The target was the auto-transporter adhesin head GIN domain-containing protein from Odoribacteraceae.

Target sequence: MKTILIISLLLLLQVDSKDCLKSADKIILKYAGFDLETIIEITPQHFDVAFTDDCYIKIYEDSIYINKILHLLKELKVQDRDSTFGINTRAKIEIYNAGKVCNIYLDQFTVLINGIEYKNTPELCAEFEKLQAKPLDD

Starting nanobody, numbered sequentially along the chain: EVQLVESGGGLVQPGGSLRLSCAASDYDLSKAQNGWYRQAPGKGREFVAAILKDGDTFYADSVKGRFTISRDNSKNTVYLQMNSLRAEDTAVYYCAAVYVKERGPIYWGQGTQVTVSS

Structure prediction before any mutation:
Amino acid sequence: MKTILIISLLLLLQVDSKDCLKSADKIILKYAGFDLETIIEITPQHFDVAFTDDCYIKIYEDSIYINKILHLLKELKVQDRDSTFGINTRAKIEIYNAGKVCNIYLDQFTVLINGIEYKNTPELCAEFEKLQAKPLDD
Amino acid sequence: EVQLVESGGGLVQPGGSLRLSCAASDYDLSKAQNGWYRQAPGKGREFVAAILKDGDTFYADSVKGRFTISRDNSKNTVYLQMNSLRAEDTAVYYCAAVYVKERGPIYWGQGTQVTVSS
């Protein structure tokens, strides 16, 4: 009984941090560039101000592509607590569901979801890097 | 050719003030993130202050309340007003700029020496 309770609690803790990934009616990817140089480190709070006119943007409203992104996020593994002194943000995912938004912030190595750091993956990075193949036009 | 040229460094007593300037040629600072870094003898280069394209400013904790970064777009120049100077502010100060939209490199100036000594 204690072992079953411990396993259930661990599963609930993992789901709680990723609760906003259950479903979405729209997902927006915003990508500044993982190798992009900036004068300062860009915290999640500063991402929108620092990159407002400087992001590649992709909007997903089709369920196939939405579910692809949600799957990549659900598969992420929690990052070691020793790994970082914070994230130098280079990408953002906005997950819309029923009028609410969940903001997810990334650099090449780390994904921040609801205050929990996860290891980024080559597959998720590739979804953003595809956006950079399209030139920024003004 | 892009050039960033710092000026305004010099010798000053503790508690004094200096104003550093960074004038750009062949580069529009109003479209860039701009900043100041400094390097003391035997130390790595450290962040001092930044001003983003939209005018938002950022400061290292060691200079907050004493230093002010600003930009004059009509003169294509970034400034660092340094007040209440301390011996630990002694360093070579470098201007930096980057065009984020173009995914460009960071450009650096040649540096200007600031010496705070009694």
């Amino acid at each position: 009984m204690k072992t079953i309770l411990i396993i259930s609690l661990l599963l609930l803790l993992q789901v709680d941090s990723k609760d906003c990934l259950k479903s979405a009616d729209k997902i927006i990817l915003k990508y500044a560039g993982f190798d992009l140089e900036t004068i300062i480190e860009i915290t999640p709070q500063h991402f929108d101000v620092a990159f407002t006119d400087d992001c590649y943007i992709k909007i997903y409203e089709d369920s196939i592509y939405i579910n692809k992104i949600l799957h990549l996020l659900k598969e992420l593994k929690v990052q070691d607590r020793d790994s970082t002194f914070g994230i130098n943000t280079r990408a953002k995912i906005e997950i819309y569901n029923a009028g609410k938004v969940c903001n997810i912030y990334l650099d090449q190595f780390t994904v921040l979801i609801n205050g929990i750091e996860y290891k980024n993956t080559p597959e998720l990075c590739a979804e953003f890097e595809k956006l950079q193949a399209k030139p920024l036009d003004d | 050719e892009v050039q960033l040229v710092e000026s305004g460094g010099g010798l000053v007593q503790p508690g004094g003030s200096l104003r550093l300037s960074c004038a750009a040629s062949d580069y529009d600072l109003s479209k860039a993130q701009n900043g100041w870094y400094r390097q003391a003898p035997g130390k790595g280069r450290e962040f001092v202050a930044a001003i983003l394209k939209d005018g938002d400013t950022f400061y290292a904790d060691s200079v907050k309340g004493r230093f002010t970064i600003s930009r004059d777009n009509s003169k294509n120049t970034v400034y660092l007003q340094m007040n209440s100077l301390r011996a630990e502010d002694t360093a070579v100060y470098y201007c930096a700029a980057v065009y984020v939209k173009e995914r460009g490199p960071i450009y650096w100036g040649q540096g200007t020496q600031v010496t705070v000594s009694s």

All structures and binding effects described here were computed, not measured.

## Mutant 1: R103F

Mutant R103F had greatly diminished predicted binding. In the binder's CDR3, Arg103 had hydrogen-bonded to the backbone of target Ala32 and Asp54 and rested against Leu36. Phenylalanine gave no reliable model of the complex. A rigid, uncharged ring may be a poor substitute for a flexible, positively charged side chain here.

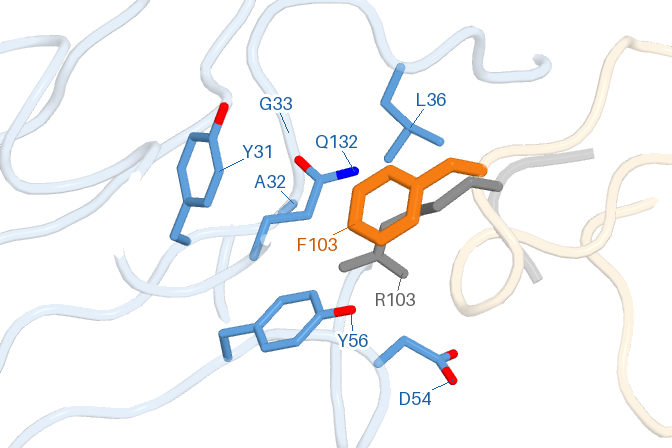
R103F near target Ala32, Leu36 and Asp54, with the old side chain gray, the new one orange and target residues blue. The close-ups each come from a single predicted structure, whose polar contacts are dashed; the text goes by what most predictions agree on, which may be fewer bonds.

## Mutant 2: L52F

The L52F variant gained predicted affinity. Leu52 in CDR2 had touched only target Ala50, whereas phenylalanine also reached Ile40, Ile42 and Val49. Binder Val98 gained contacts with target Glu37 and Thr38. The larger, nonpolar ring probably covered this hydrophobic patch more fully, and the edit was carried forward.

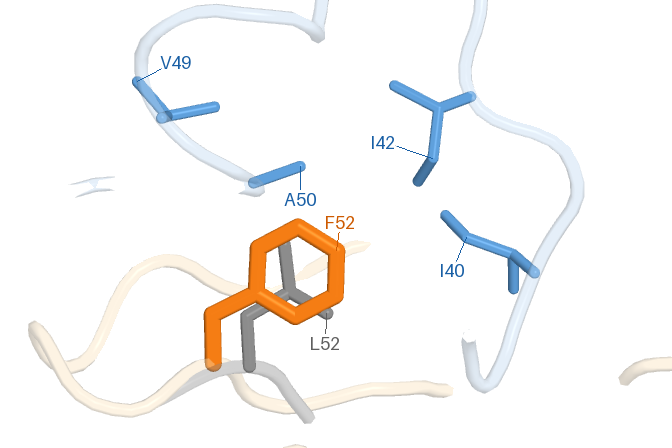
L52F with target Ile40, Ile42, Val49 and Ala50.

## Mutant 3: G35S

For G35S, predicted binding moved sharply downward. Gly35 in CDR1 had only grazed target Ile39. Serine pressed against that residue, while binder Val98 lost contact with target Glu37. Even a small side chain may have crowded Ile39 and shifted the neighboring interface.

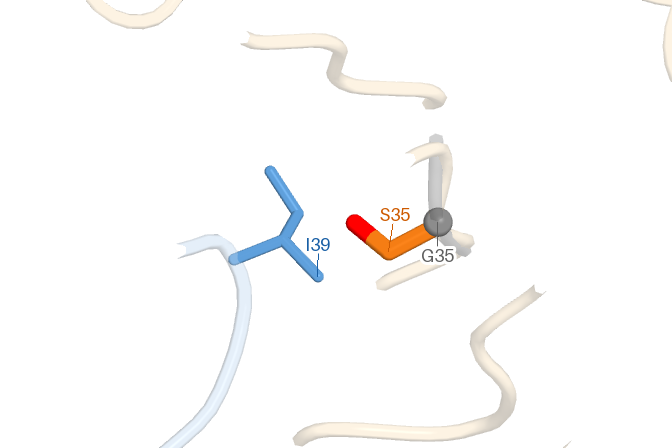
G35S with target Ile39.

## Mutant 4: V98R

Mutant V98R showed much weaker modelled binding. Val98 in CDR3 had lain against target Glu37, Thr38 and Ile39, and with arginine the complex could not be placed with confidence. Despite the nearby glutamate, a long, charged side chain probably fitted poorly where compact valine had met Ile39.

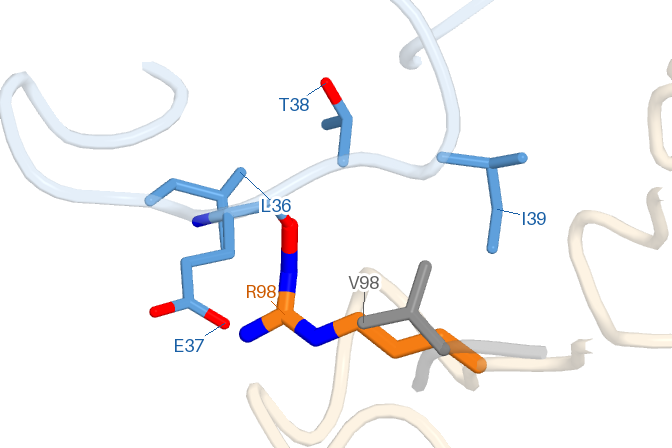
V98R with target Leu36, Glu37, Thr38 and Ile39.

## Mutant 5: G35Q

The G35Q variant suffered a large loss of predicted affinity. Replacing the glycine beside target Ile39 with glutamine left no dependable binding arrangement. Together with the serine result, this suggested that Ile39 needed the space that glycine left open.

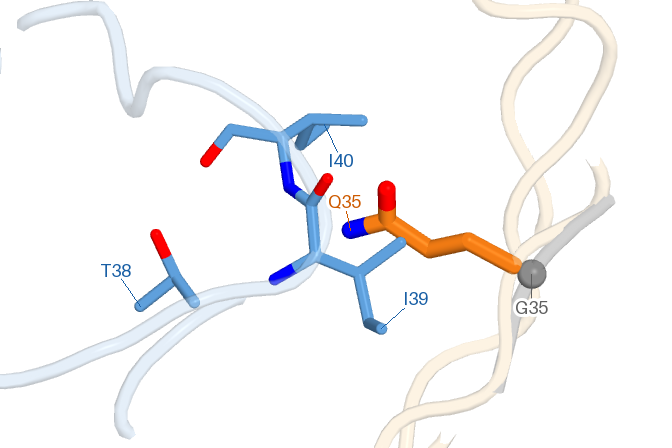
G35Q laid onto the earlier design's pose, with target Thr38, Ile39 and Ile40.

## Mutant 6: Q33I

With Q33I, computed binding fell steeply. Gln33 in CDR1 had contacted target Thr38 and Ile39 and hydrogen-bonded to the backbone of target Ile39 and Ala50. The isoleucine complex was too uncertain to interpret. Its side chain cannot form hydrogen bonds, so it may have left those backbone groups without a partner.

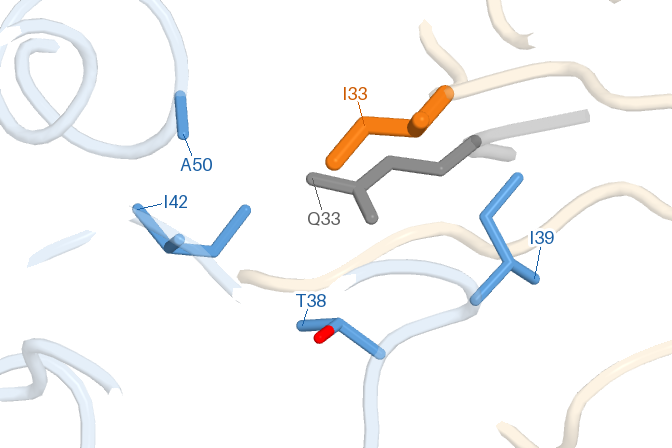
Q33I with target Thr38, Ile39, Ile42 and Ala50.

## Mutant 7: K53N

Mutant K53N had diminished predicted binding. Lys53 in CDR2 had formed a salt bridge with target Asp54, but the shorter, neutral asparagine made no consistent contact with the target. Loss of the charge pair was the likely cause.

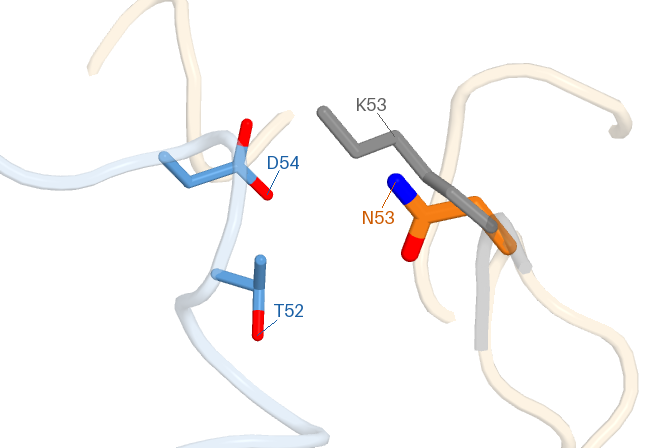
K53N with target Thr52 and Asp54.

## Mutant 8: F52Y

The F52Y variant was predicted to bind far more weakly. Phe52 had sat among target Ile40, Ile42, Val49 and Ala50, and tyrosine yielded no trustworthy complex. The added hydroxyl may have lacked either room or a polar partner among these nonpolar side chains.

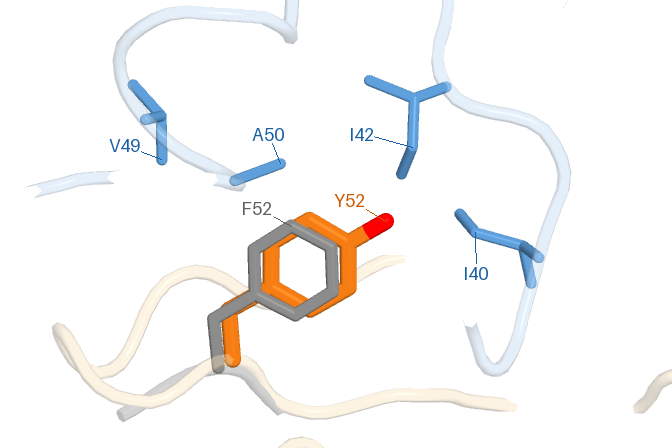
F52Y with target Ile40, Ile42, Val49 and Ala50.

## Mutant 9: V100S

For V100S, the predicted change in binding was downward. Val100 in CDR3 had contacted target Leu36, Phe51 and Asp54. Serine retained Phe51 and hydrogen-bonded to Asp54, but lost Leu36.

Binder Lys53 gained a hydrogen bond to the target Thr52 backbone, and Arg103 exchanged its bond to the target Ala32 backbone for a salt bridge with Asp35. The new polar contacts apparently did not compensate for reduced hydrophobic packing.

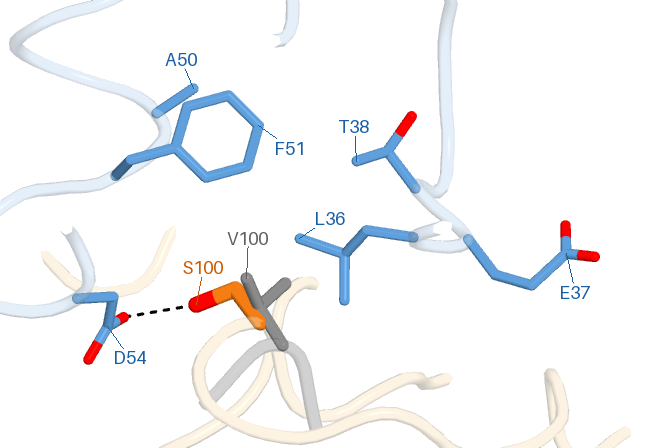
V100S with target Leu36, Phe51 and Asp54.

## Mutant 10: F58V

Mutant F58V showed enhanced predicted binding. Valine at this CDR2 position kept phenylalanine's contacts with target Ile40 and His46. Nearby, binder Ala50 reached target Ile40, Phe52 reached target His46, and Lys53 hydrogen-bonded to the target Thr52 backbone. The smaller side chain may have let CDR2 settle closer. The edit was retained alongside L52F.

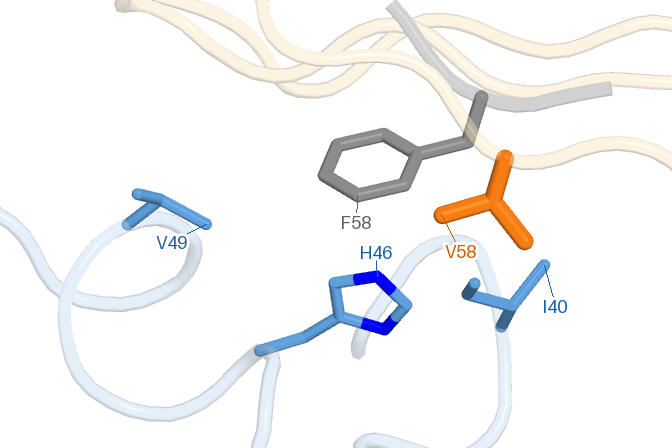
F58V with target Ile40, His46 and Val49.

## Mutant 11: V100I

The V100I variant kept about the same predicted affinity as the best design so far. Isoleucine preserved valine's contacts with target Leu36, Phe51 and Asp54 and added Thr38. Either branched, nonpolar residue seemed adequate, but the extra contact brought no clear benefit, and valine was kept.

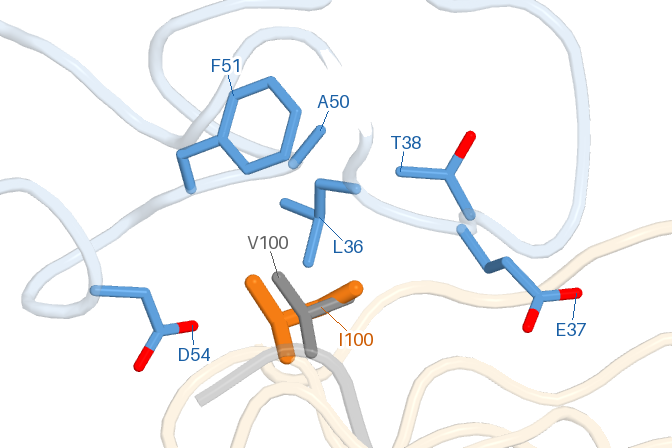
V100I with target Leu36, Thr38, Phe51 and Asp54.

## Mutant 12: R103K

With R103K, computed binding showed essentially no change. Lysine still lay against target Leu36 but lacked arginine's hydrogen bond to the Ala32 backbone, and binder Ala50 lost contact with target Ile40. That bond therefore seemed dispensable. Given the phenylalanine result, flexibility or positive charge probably mattered more. Arginine stayed in place.

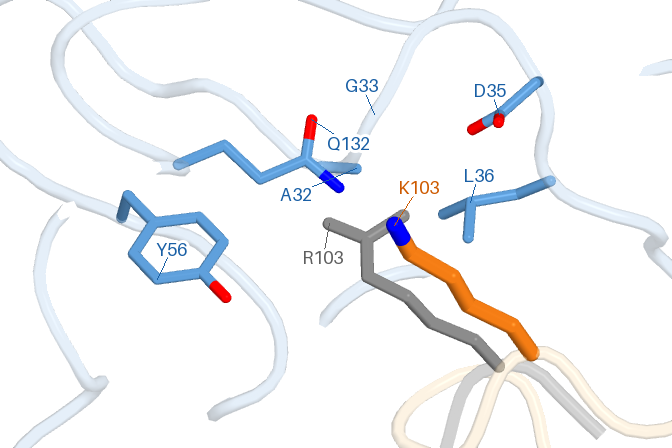
R103K with target Ala32, Asp35 and Leu36.

## Mutant 13: Q33M

Mutant Q33M had severely diminished predicted binding. Methionine touched target Thr38 and Ile39 but lacked glutamine's hydrogen bonds to the backbone of target Ile39 and Ala50. Binder Tyr37 and Ile106 gained packing against Ile39, while Val98 lost target Glu37 and Thr38. As with isoleucine, a nonpolar side chain apparently could not stand in for the amide.

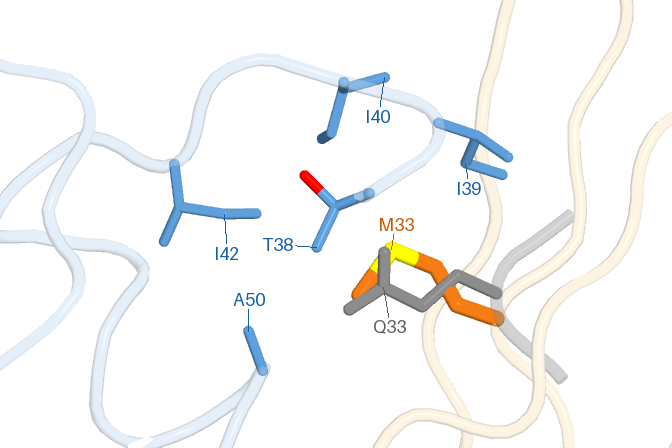
Q33M with target Thr38, Ile39 and Ala50.

## Mutant 14: F52M

The F52M variant lost much of its modelled affinity. Methionine kept phenylalanine's contacts with target Ile40 and Ala50 but not those with Ile42, His46 and Val49. Binder Ala50 also lost target Ile40, and Val98 lost target Glu37. Hydrophobicity alone seemed insufficient without the ring's breadth.

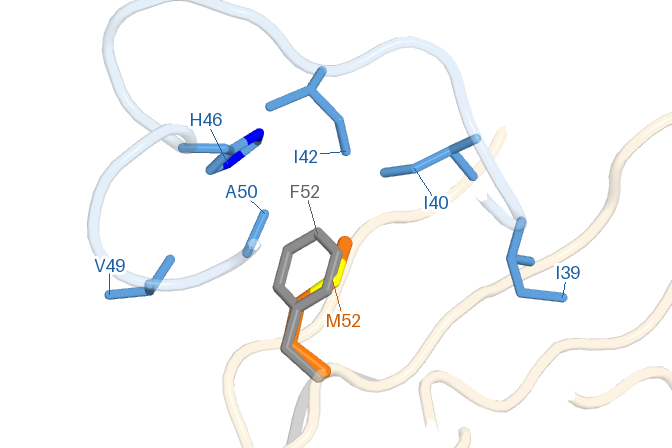
F52M with target Ile40, Ile42, His46, Val49 and Ala50.

## Mutant 15: F52G

For F52G, predicted binding dropped sharply. Glycine removed the ring that had spanned target Ile40, Ile42, His46, Val49 and Ala50, and no credible complex emerged. The hydrophobic patch was presumably left uncovered, and the loop may also have become more flexible.

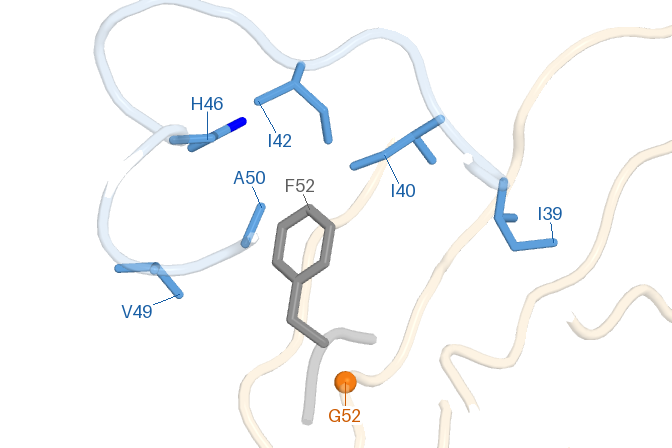
F52G with target Ile40, Ile42, His46, Val49 and Ala50.

## Mutant 16: D54L

Mutant D54L had enhanced predicted binding. The binder's Asp54, in CDR2, had touched target Val49, whereas leucine lay against target Thr52. This exchange alone did not clearly explain the gain, though removing a negative charge near the target's Asp53 and Asp54 may have helped. The edit was kept.

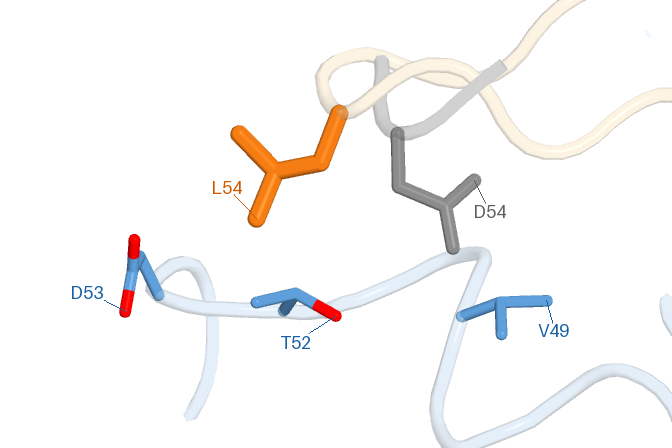
D54L with target Val49, Thr52 and Asp53.

## The final design and the target's preferences

The best design overall combined L52F, F58V and D54L, all in CDR2. It was predicted to bind far better than the starting nanobody, with a confidently modelled interface.

Final sequence: EVQLVESGGGLVQPGGSLRLSCAASDYDLSKAQNGWYRQAPGKGREFVAAIFKLGDTVYADSVKGRFTISRDNSKNTVYLQMNSLRAEDTAVYYCAAVYVKERGPIYWGQGTQVTVSS

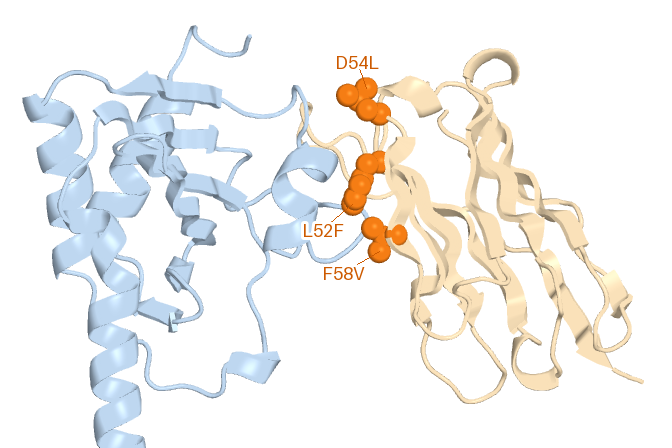
The final complex, with the target pale blue, the binder pale orange and side chains that differ from the start as orange spheres.

The predictions favored phenylalanine at binder position 52 to cover target Ile40, Ile42, His46, Val49 and Ala50, with compact valine at 58 and leucine at 54. Around target Ile39, they favored backbone hydrogen bonding from binder Gln33, open space at Gly35 and a small nonpolar residue at 98. Framework Tyr37 also bonded to the Ile39 backbone and Phe47 met target Ile40, but neither was varied.

Binder position 100 suited valine or isoleucine against target Leu36 and Phe51. Positive charge was favored at 53, where lysine paired with target Asp54, and at 103, where arginine and lysine performed alike.

The models argued against nonpolar replacements for binder Gln33, added bulk at 35, arginine at 98, asparagine at 53, serine at 100 and phenylalanine at 103. At 52, both smaller side chains and an added hydroxyl were disfavored.